The target is an antibiotic biosynthesis monooxygenase from Bacteroidota: MFAAVYSFKVKEGRDDEFIKAWRELTQFIYSFEGSLGSRLHHEGNGTYLAYAQWPNEEVYDKAGDNLPDEADEWRTLMRDACISITTLHKLELIDDLLKDKPSKKADQ

The starting binder is a nanobody: QVQLQESGGGLVQAGGSLRLSCAASGNPYHLGYMGWYRQAPGKEREFVAAITRSGRTNYADSVKGRFTISRDNAKNTVYLQMNSLKPEDTAVYYCASDRWDYWGQGTQVTVSS

Here is the predicted structure of the unmutated complex.
Amino acid sequence: MFAAVYSFKVKEGRDDEFIKAWRELTQFIYSFEGSLGSRLHHEGNGTYLAYAQWPNEEVYDKAGDNLPDEADEWRTLMRDACISITTLHKLELIDDLLKDKPSKKADQ
Amino acid sequence: QVQLQESGGGLVQAGGSLRLSCAASGNPYHLGYMGWYRQAPGKEREFVAAITRSGRTNYADSVKGRFTISRDNAKNTVYLQMNSLKPEDTAVYYCASDRWDYWGQGTQVTVSS
């Protein structure tokens, strides 16, 4: 299992717009591009981190072309809300000792 | 590593045209969604235009009808044709890929009245 960690520096006053656009785009990526899902974390001072899971790096590298037109609008809004977006880490899962997973029903 | 190189900027009179290019080199063969952003002095970077791998386009309202984004997948290059340029279009123009850590160094566009 492969994971990517992103950092988002959000423009002042645009946090709610960013979070909504990130959520909408992430749901499309999950549904259409083979992602295993993602978690968004607030680090503070307009900085957010996302941990995104994929079956492997090949699926991650090939992603992008299967999204419907609506996803492009959310991607644009998300990027415009940010000062910068950075890929911090590309990770291979070695061992998984998490006890519980959040229910997908709660996110739908 | 992927590198993005913008070119085609310069000085132009209002009403004129410029064509920007963004050439990609490096490891990944597919760049997917590509976009152009701009930053004027003292302002935040703003969205200009984007294009998907399949060629679907999206534009900021301020440039719609004047700017056209296109791509040549064989050359890993994205273009921005800018027509009917206005002084308000003066900015450094940046190219970006759907791999968000891939930004160009920018190319200056200056539109004089």

The site runs from an acidic stretch of target loop and helix (D61, D65, D69, D72, E73) through R75, T76, M78 and R79 to a strand carrying I85 and T87. The nanobody's CDR1 and CDR2 loops face the acidic stretch, while CDR3 reaches the strand. Numbering is sequential along each chain and follows no antibody scheme. All structures and rankings here are computed, not measured.

What happens with G32R and S54K? Binder G32, in CDR1, only grazes target D65, and S54, in CDR2, has no steady partner. The variant ranks lower than the start, which remains the current lead. It has no reliable predicted pose, so contacts cannot explain the drop.

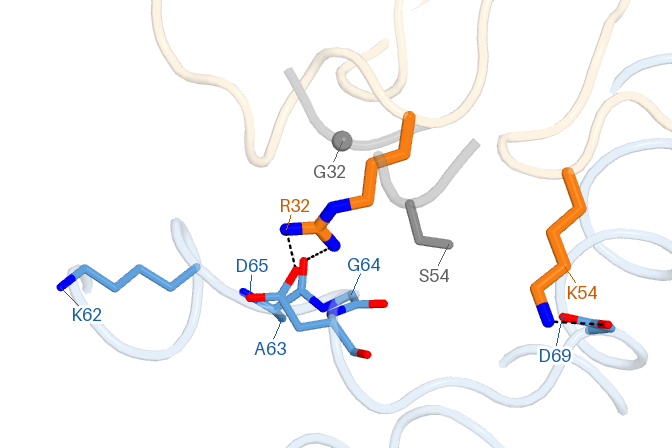
G32R and S54K near target D65 and D69, with old side chains in gray, new ones in orange and target residues in blue. The close-ups each come from a single predicted structure, whose polar contacts are dashed; some don't hold up in repeat predictions, and the text doesn't count them.

What if G32R comes with T52L and N58I? In CDR2, T52 and N58 lightly brush target D72, and N58 also brushes T76. This trial ranks far higher and becomes the current lead. R32 forms a salt bridge with target D65, L52 rests against D69 and D72, and I58 meets T76. Turning glancing contacts into closer ones probably helps, though no single mutation can take the credit.

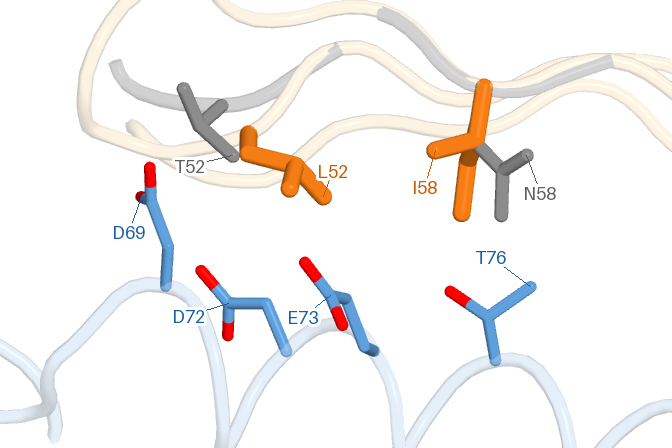
T52L and N58I beside target D69, D72 and T76, with the old binder laid onto the new pose.

How do R53P, R99Y and D101R fare? Binder R53 pairs with target D72 and hydrogen-bonds to the G64 backbone. In CDR3, R99 bonds to the target backbone at Y60 and A63, and D101 bonds to T87. The result ranks far lower, with no dependable pose. Three polar side chains are replaced at once, and proline may also distort CDR2.

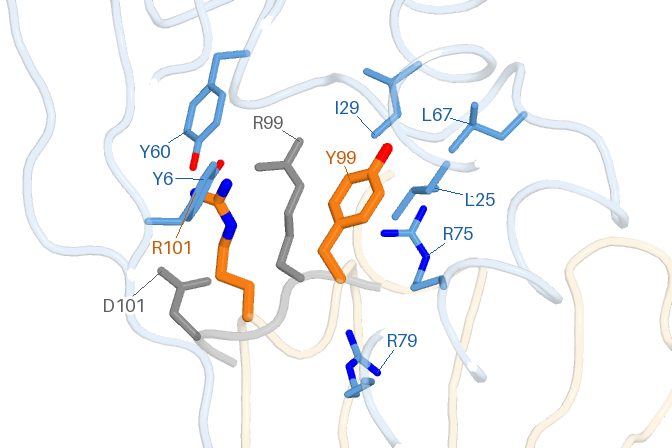
R99Y and D101R laid onto the earlier pose, with target Y60, R75 and R79.

What about R32Y with R56G? Both arginines make salt bridges, R32 to target D65 and R56, in CDR2, to D69 and E73. The pair ranks lower. Neither replacement holds a steady contact, and binder I58 shifts from target T76 to E73. Leaving those acids with fewer partners is the likely cost.

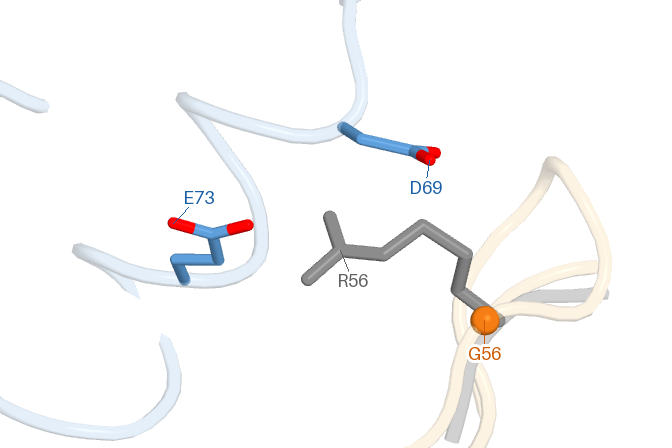
R56G opposite target D69 and E73.

Where do N27S, R53A and I58K leave the design? Binder N27, in CDR1, bonds to the backbone of target D61, R53 engages G64 and D72, and I58 lies against T76. The variant ranks much lower and cannot be placed with confidence. Alanine cannot replace the arginine's polar bonds, but the other two mutations may matter as well.

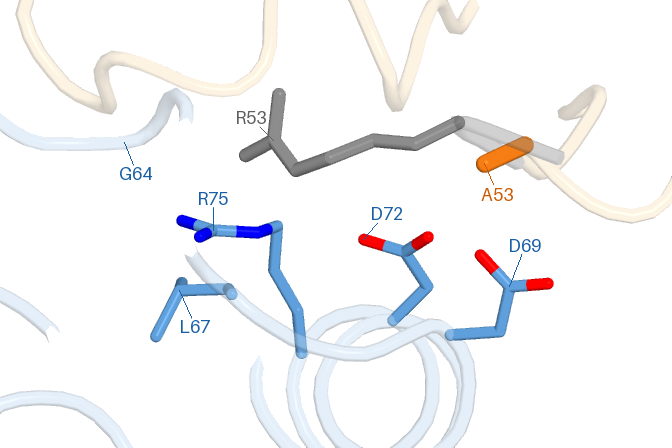
R53A near target G64, D72 and R75.

What do H30K, Y33D and R53E do? In CDR1, H30 bonds to the target's D61 backbone, while Y33 touches D72 and R75 and bonds to T76. Binder R53 pairs with target D72. This combination ranks far lower, and no convincing pose emerges. A plausible cause is repulsion between the two new carboxylates and an already acidic surface.

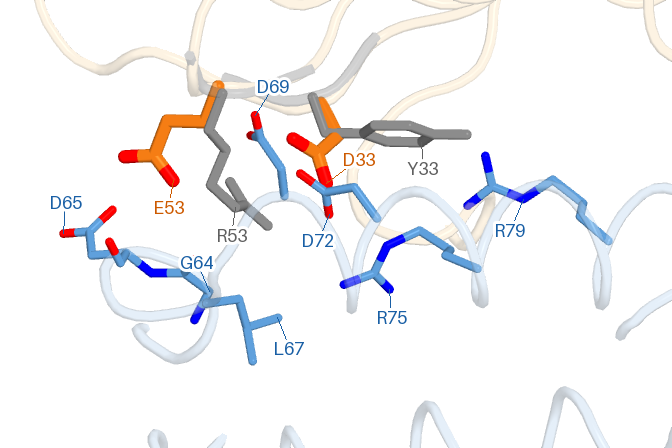
R53E and Y33D laid onto the earlier pose, near target D65, D69, D72 and R75.

How does L52R work alongside S54K? Binder L52 leans on target D69 and D72, and S54 now hydrogen-bonds to D69. The design ranks higher, and both mutations enter the current lead. R52 makes salt bridges with both aspartates and bonds to the target's L67 backbone. K54 finds no steady partner, and binder R53 gives up target G64 and D72 while moving away from R75. Arginine at 52 seems to suit this acidic pair, although it is not tested alone.

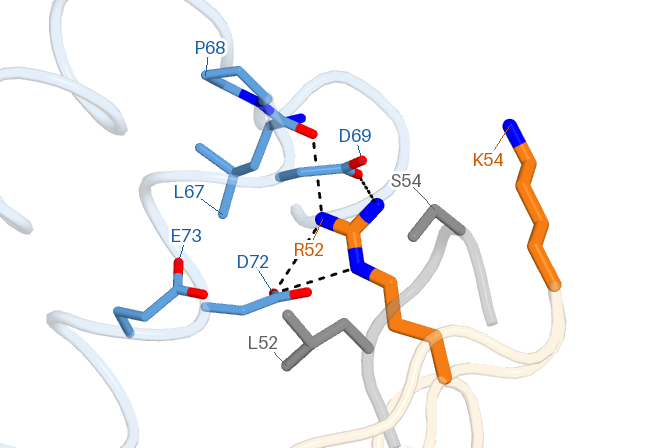
L52R and S54K beside target L67, D69 and D72.

What comes of Y33L, R56Y and W100F? Binder Y33 contacts target D72, R75 and T76, and R56 pairs with D69, D72 and E73. W100, in CDR3, sits among target Y6, L25, R75, M78, R79 and I85. The trio ranks far higher, giving a new current lead. L33 touches target D72, Y56 lies along D69 and E73 and hydrogen-bonds to E73, and F100 keeps R75, M78, R79 and I85. Binder R32 also switches its salt bridge from target D65 to D72. Smaller side chains and less crowded positive charge may let the loops settle better, but the contacts alone do not explain so large a gain.

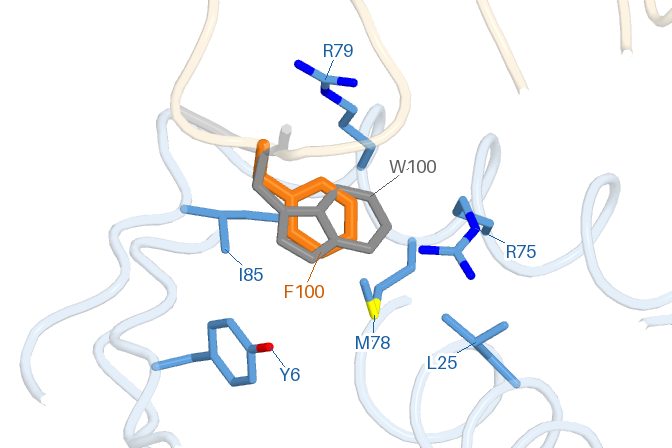
W100F among target Y6, L25, R75, M78, R79 and I85.

What follows from R32Y, A50N and D101V? Binder R32 rests on target G64 and D65 and pairs with D72. A50, in CDR2, skims target T76, while D101 touches T86 and bonds to T87. The ranking is far lower, with no trustworthy pose. Neither tyrosine nor valine carries the charge it replaces, so polar anchors may be lost in two parts of the site.

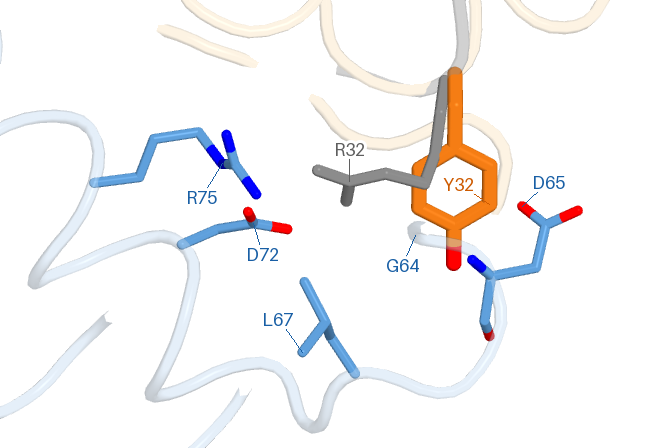
R32Y laid onto the earlier pose, near target G64, D65 and D72.

What if R32S accompanies the reversions Y56R and F100W? Binder R32 pairs with target D72, Y56 bonds to E73, and F100 nestles by M78 and I85. This version ranks far below the current lead. S32 bonds to target D65, R56 pairs with E73, and W100 regains Y6 and L25, but binder R52 loses target L67 and D69. The tryptophan's wider reach apparently does not offset the changes along the acidic stretch.

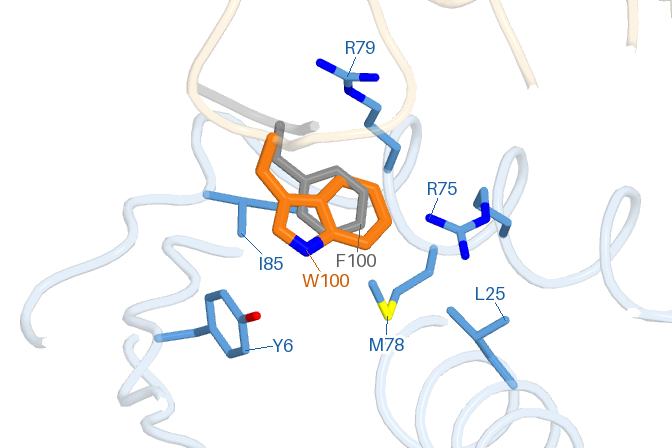
F100W with target Y6, L25, M78 and I85.

How do R32E and Y56M compare with the current lead? They replace the binder's salt bridge from R32 to target D72 and its hydrogen bond from Y56 to E73. Together they rank far lower. E32 sits against the like-charged target D65, and binder R53 loses its salt bridge to that residue. M56 touches target D69 and D72 without a hydrogen bond. Charge repulsion probably contributes.

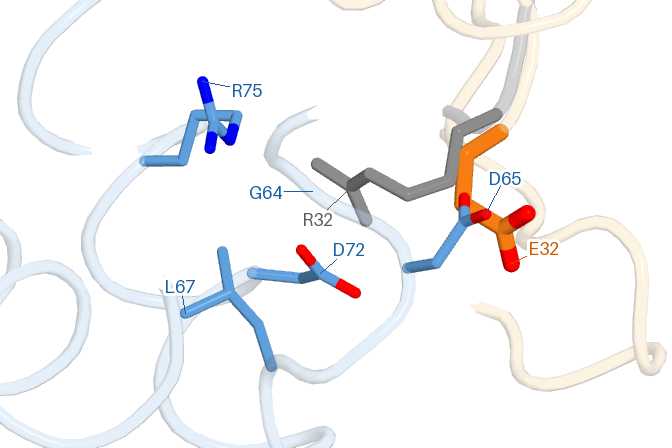
R32E near target G64, D65 and D72.

What is the effect of Y29Q, K54R and I58P? Binder Y29, in CDR1, lies against target K62, K54 hardly reaches D65, and I58 now contacts D72 and E73. The variant ranks much lower, and its placement is uncertain. Proline may disturb the backbone at the end of CDR2, and glutamine lacks the ring that covered the target's lysine.

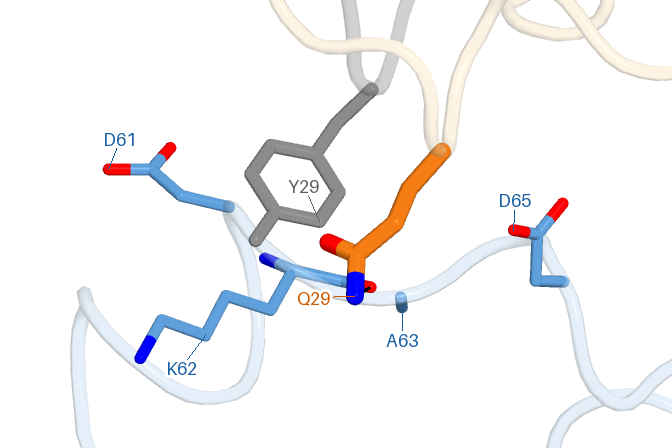
Y29Q beside target D61 and K62.

Do R32Y, L33I and F100L change the ranking? Binder R32 and L33 both meet target D72, and F100 contacts R75, M78, R79 and I85. They do, and it is far lower. Y32 lies along target A63 to D65 and bonds to the K62 backbone, I33 only grazes D72 and R75, and L100 gains Y6 but loses R75 and M78. The missing salt bridge and looser packing could both be responsible.

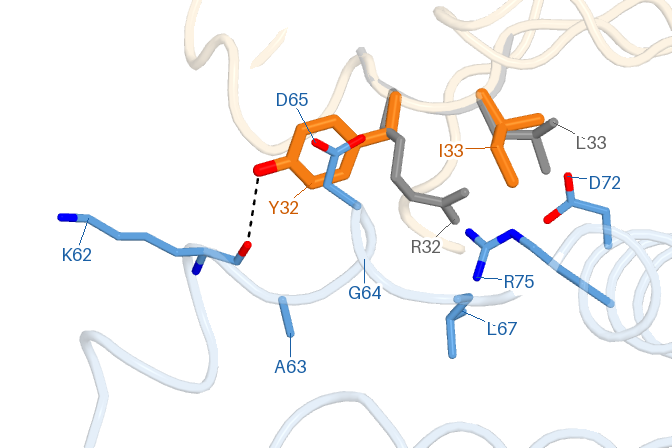
R32Y and L33I with target K62 to D65, D72 and R75.

How does the design respond to Y29D, R53K and Y56H? Binder Y29 touches target K62, R53 pairs with D65, and Y56 spans D69 and E73. It ranks far lower. D29 still meets target K62, but K53 has no steady contact and H56 keeps only D69. Binder N27 and H30 lose bonds to target D61, and R32 swings from D72 back to D65. Lysine's lack of a partner suggests that charge alone may not suffice at 53.

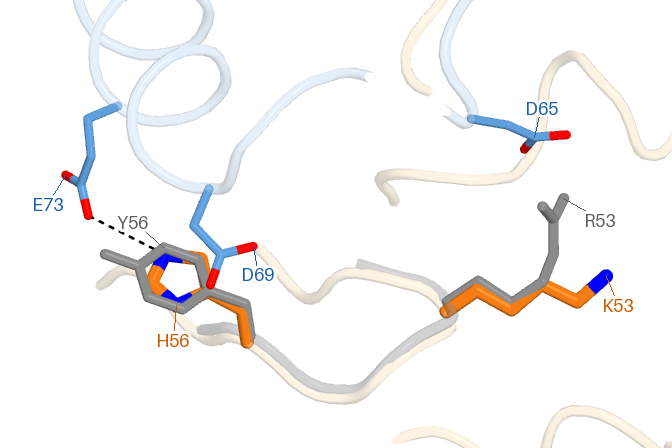
Y56H and R53K opposite target D65, D69 and E73.

What do Y29T and D101E bring? Binder Y29 rests on target K62, and D101 touches T86 and bonds to both the backbone and side chain of T87. The pair ranks lower. T29 bonds to the target's D61 backbone instead, while E101 keeps a bond to T87 but loses its backbone and T86. The shorter aspartate may fit this strand better, though losing the tyrosine could count as much.

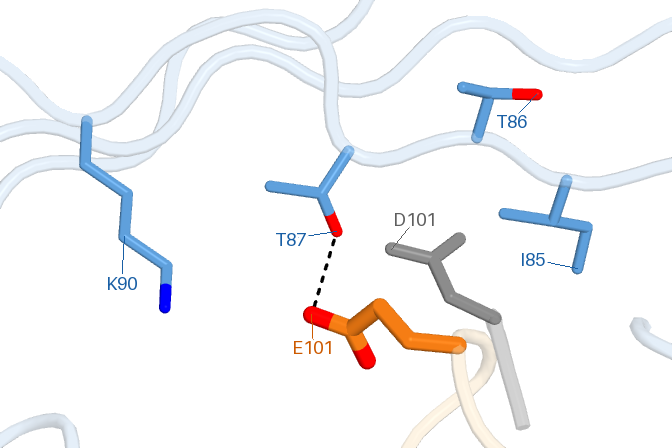
D101E beside target I85, T86 and T87.

Where do Y56N and D98Q land? Binder Y56 covers target D69 and E73, whereas D98, in CDR3, only brushes R75 and R79. They rank far lower. N56 bonds to target D69 but leaves E73, and Q98 gains hydrogen bonds to G64, R75 and R79. Binder R32 also slips off target G64. The added bonds seemingly cannot make up for the lost ring or the disturbance around R32.

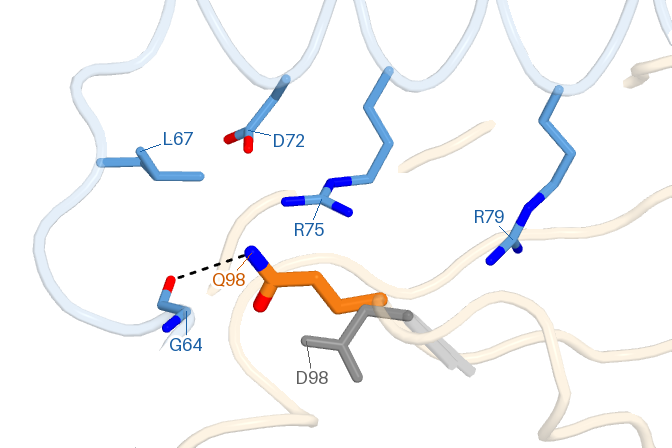
D98Q among target G64, R75 and R79.

What happens under R32S, R52S and Y56R? Binder R32 and R52 both pair with target D72, R52 also holds D69 and L67, and Y56 bonds to E73. This trial ranks far lower. S32 bonds to target G64 and D65, S52 scarcely reaches D72, and R56 forms salt bridges with D69 and E73. Stripping target D72 of both arginine partners is a likely cause.

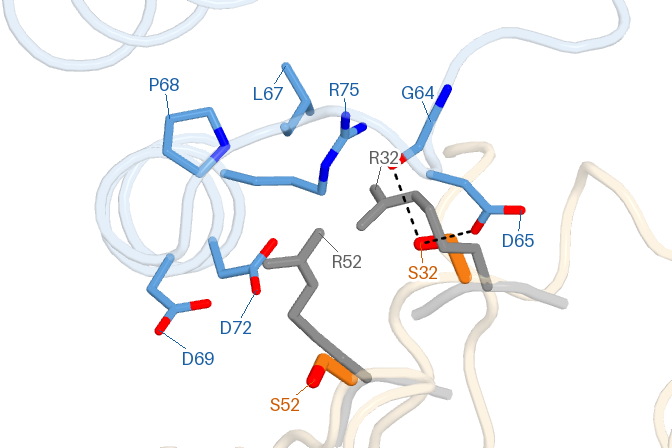
R32S and R52S near target G64, D65, D69 and D72.

The best design comes from the eighth trial and ranks far higher than the start. It carries G32R, Y33L, T52R, S54K, R56Y, N58I and W100F, and its interface is predicted with confidence.

Its sequence is: QVQLQESGGGLVQAGGSLRLSCAASGNPYHLRLMGWYRQAPGKEREFVAAIRRKGYTIYADSVKGRFTISRDNAKNTVYLQMNSLKPEDTAVYYCASDRFDYWGQGTQVTVSS

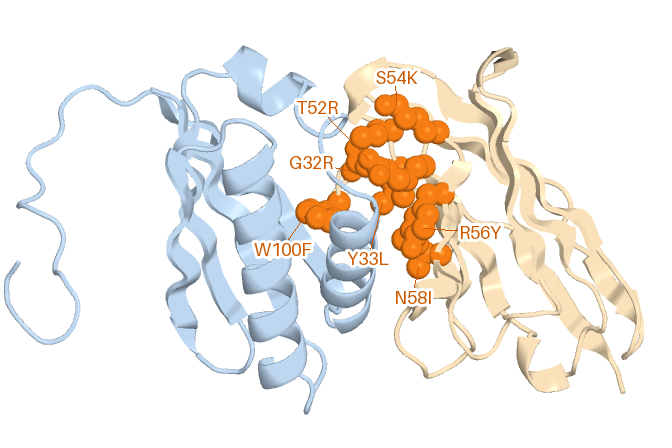
The whole final complex, with the target in pale blue, the binder in pale orange and side chains that differ from the start as orange spheres.

The predictions favor a binder that meets the acidic stretch with well-placed arginines: R32 and R52 at target D72, R52 also at D69, and R53 at D65. Positive charge is not favored everywhere, however. The best design has tyrosine at 56, offering a ring and a hydrogen bond to target E73, and aliphatic residues at 33 and 58 against the helix. Binder K54 makes little contact and may simply be a passenger.

In CDR3, the favored pattern is phenylalanine at 100 against target M78 and I85, with aspartate at 101 bonding to T87. Binder N27, Y29, H30 and R99 hold the target's Y60 to K62 segment, while framework Y37, F47 and W103 lie against T76, R79 and D80.

Because mutations always come in groups, each preference is an inference. With that caveat, the predictions disfavor acidic residues at binder positions 32, 33 and 53, proline in CDR2, swapping out the arginines at 32, 52 and 53, and giving up the aromatic residues Y29, Y56 and F100.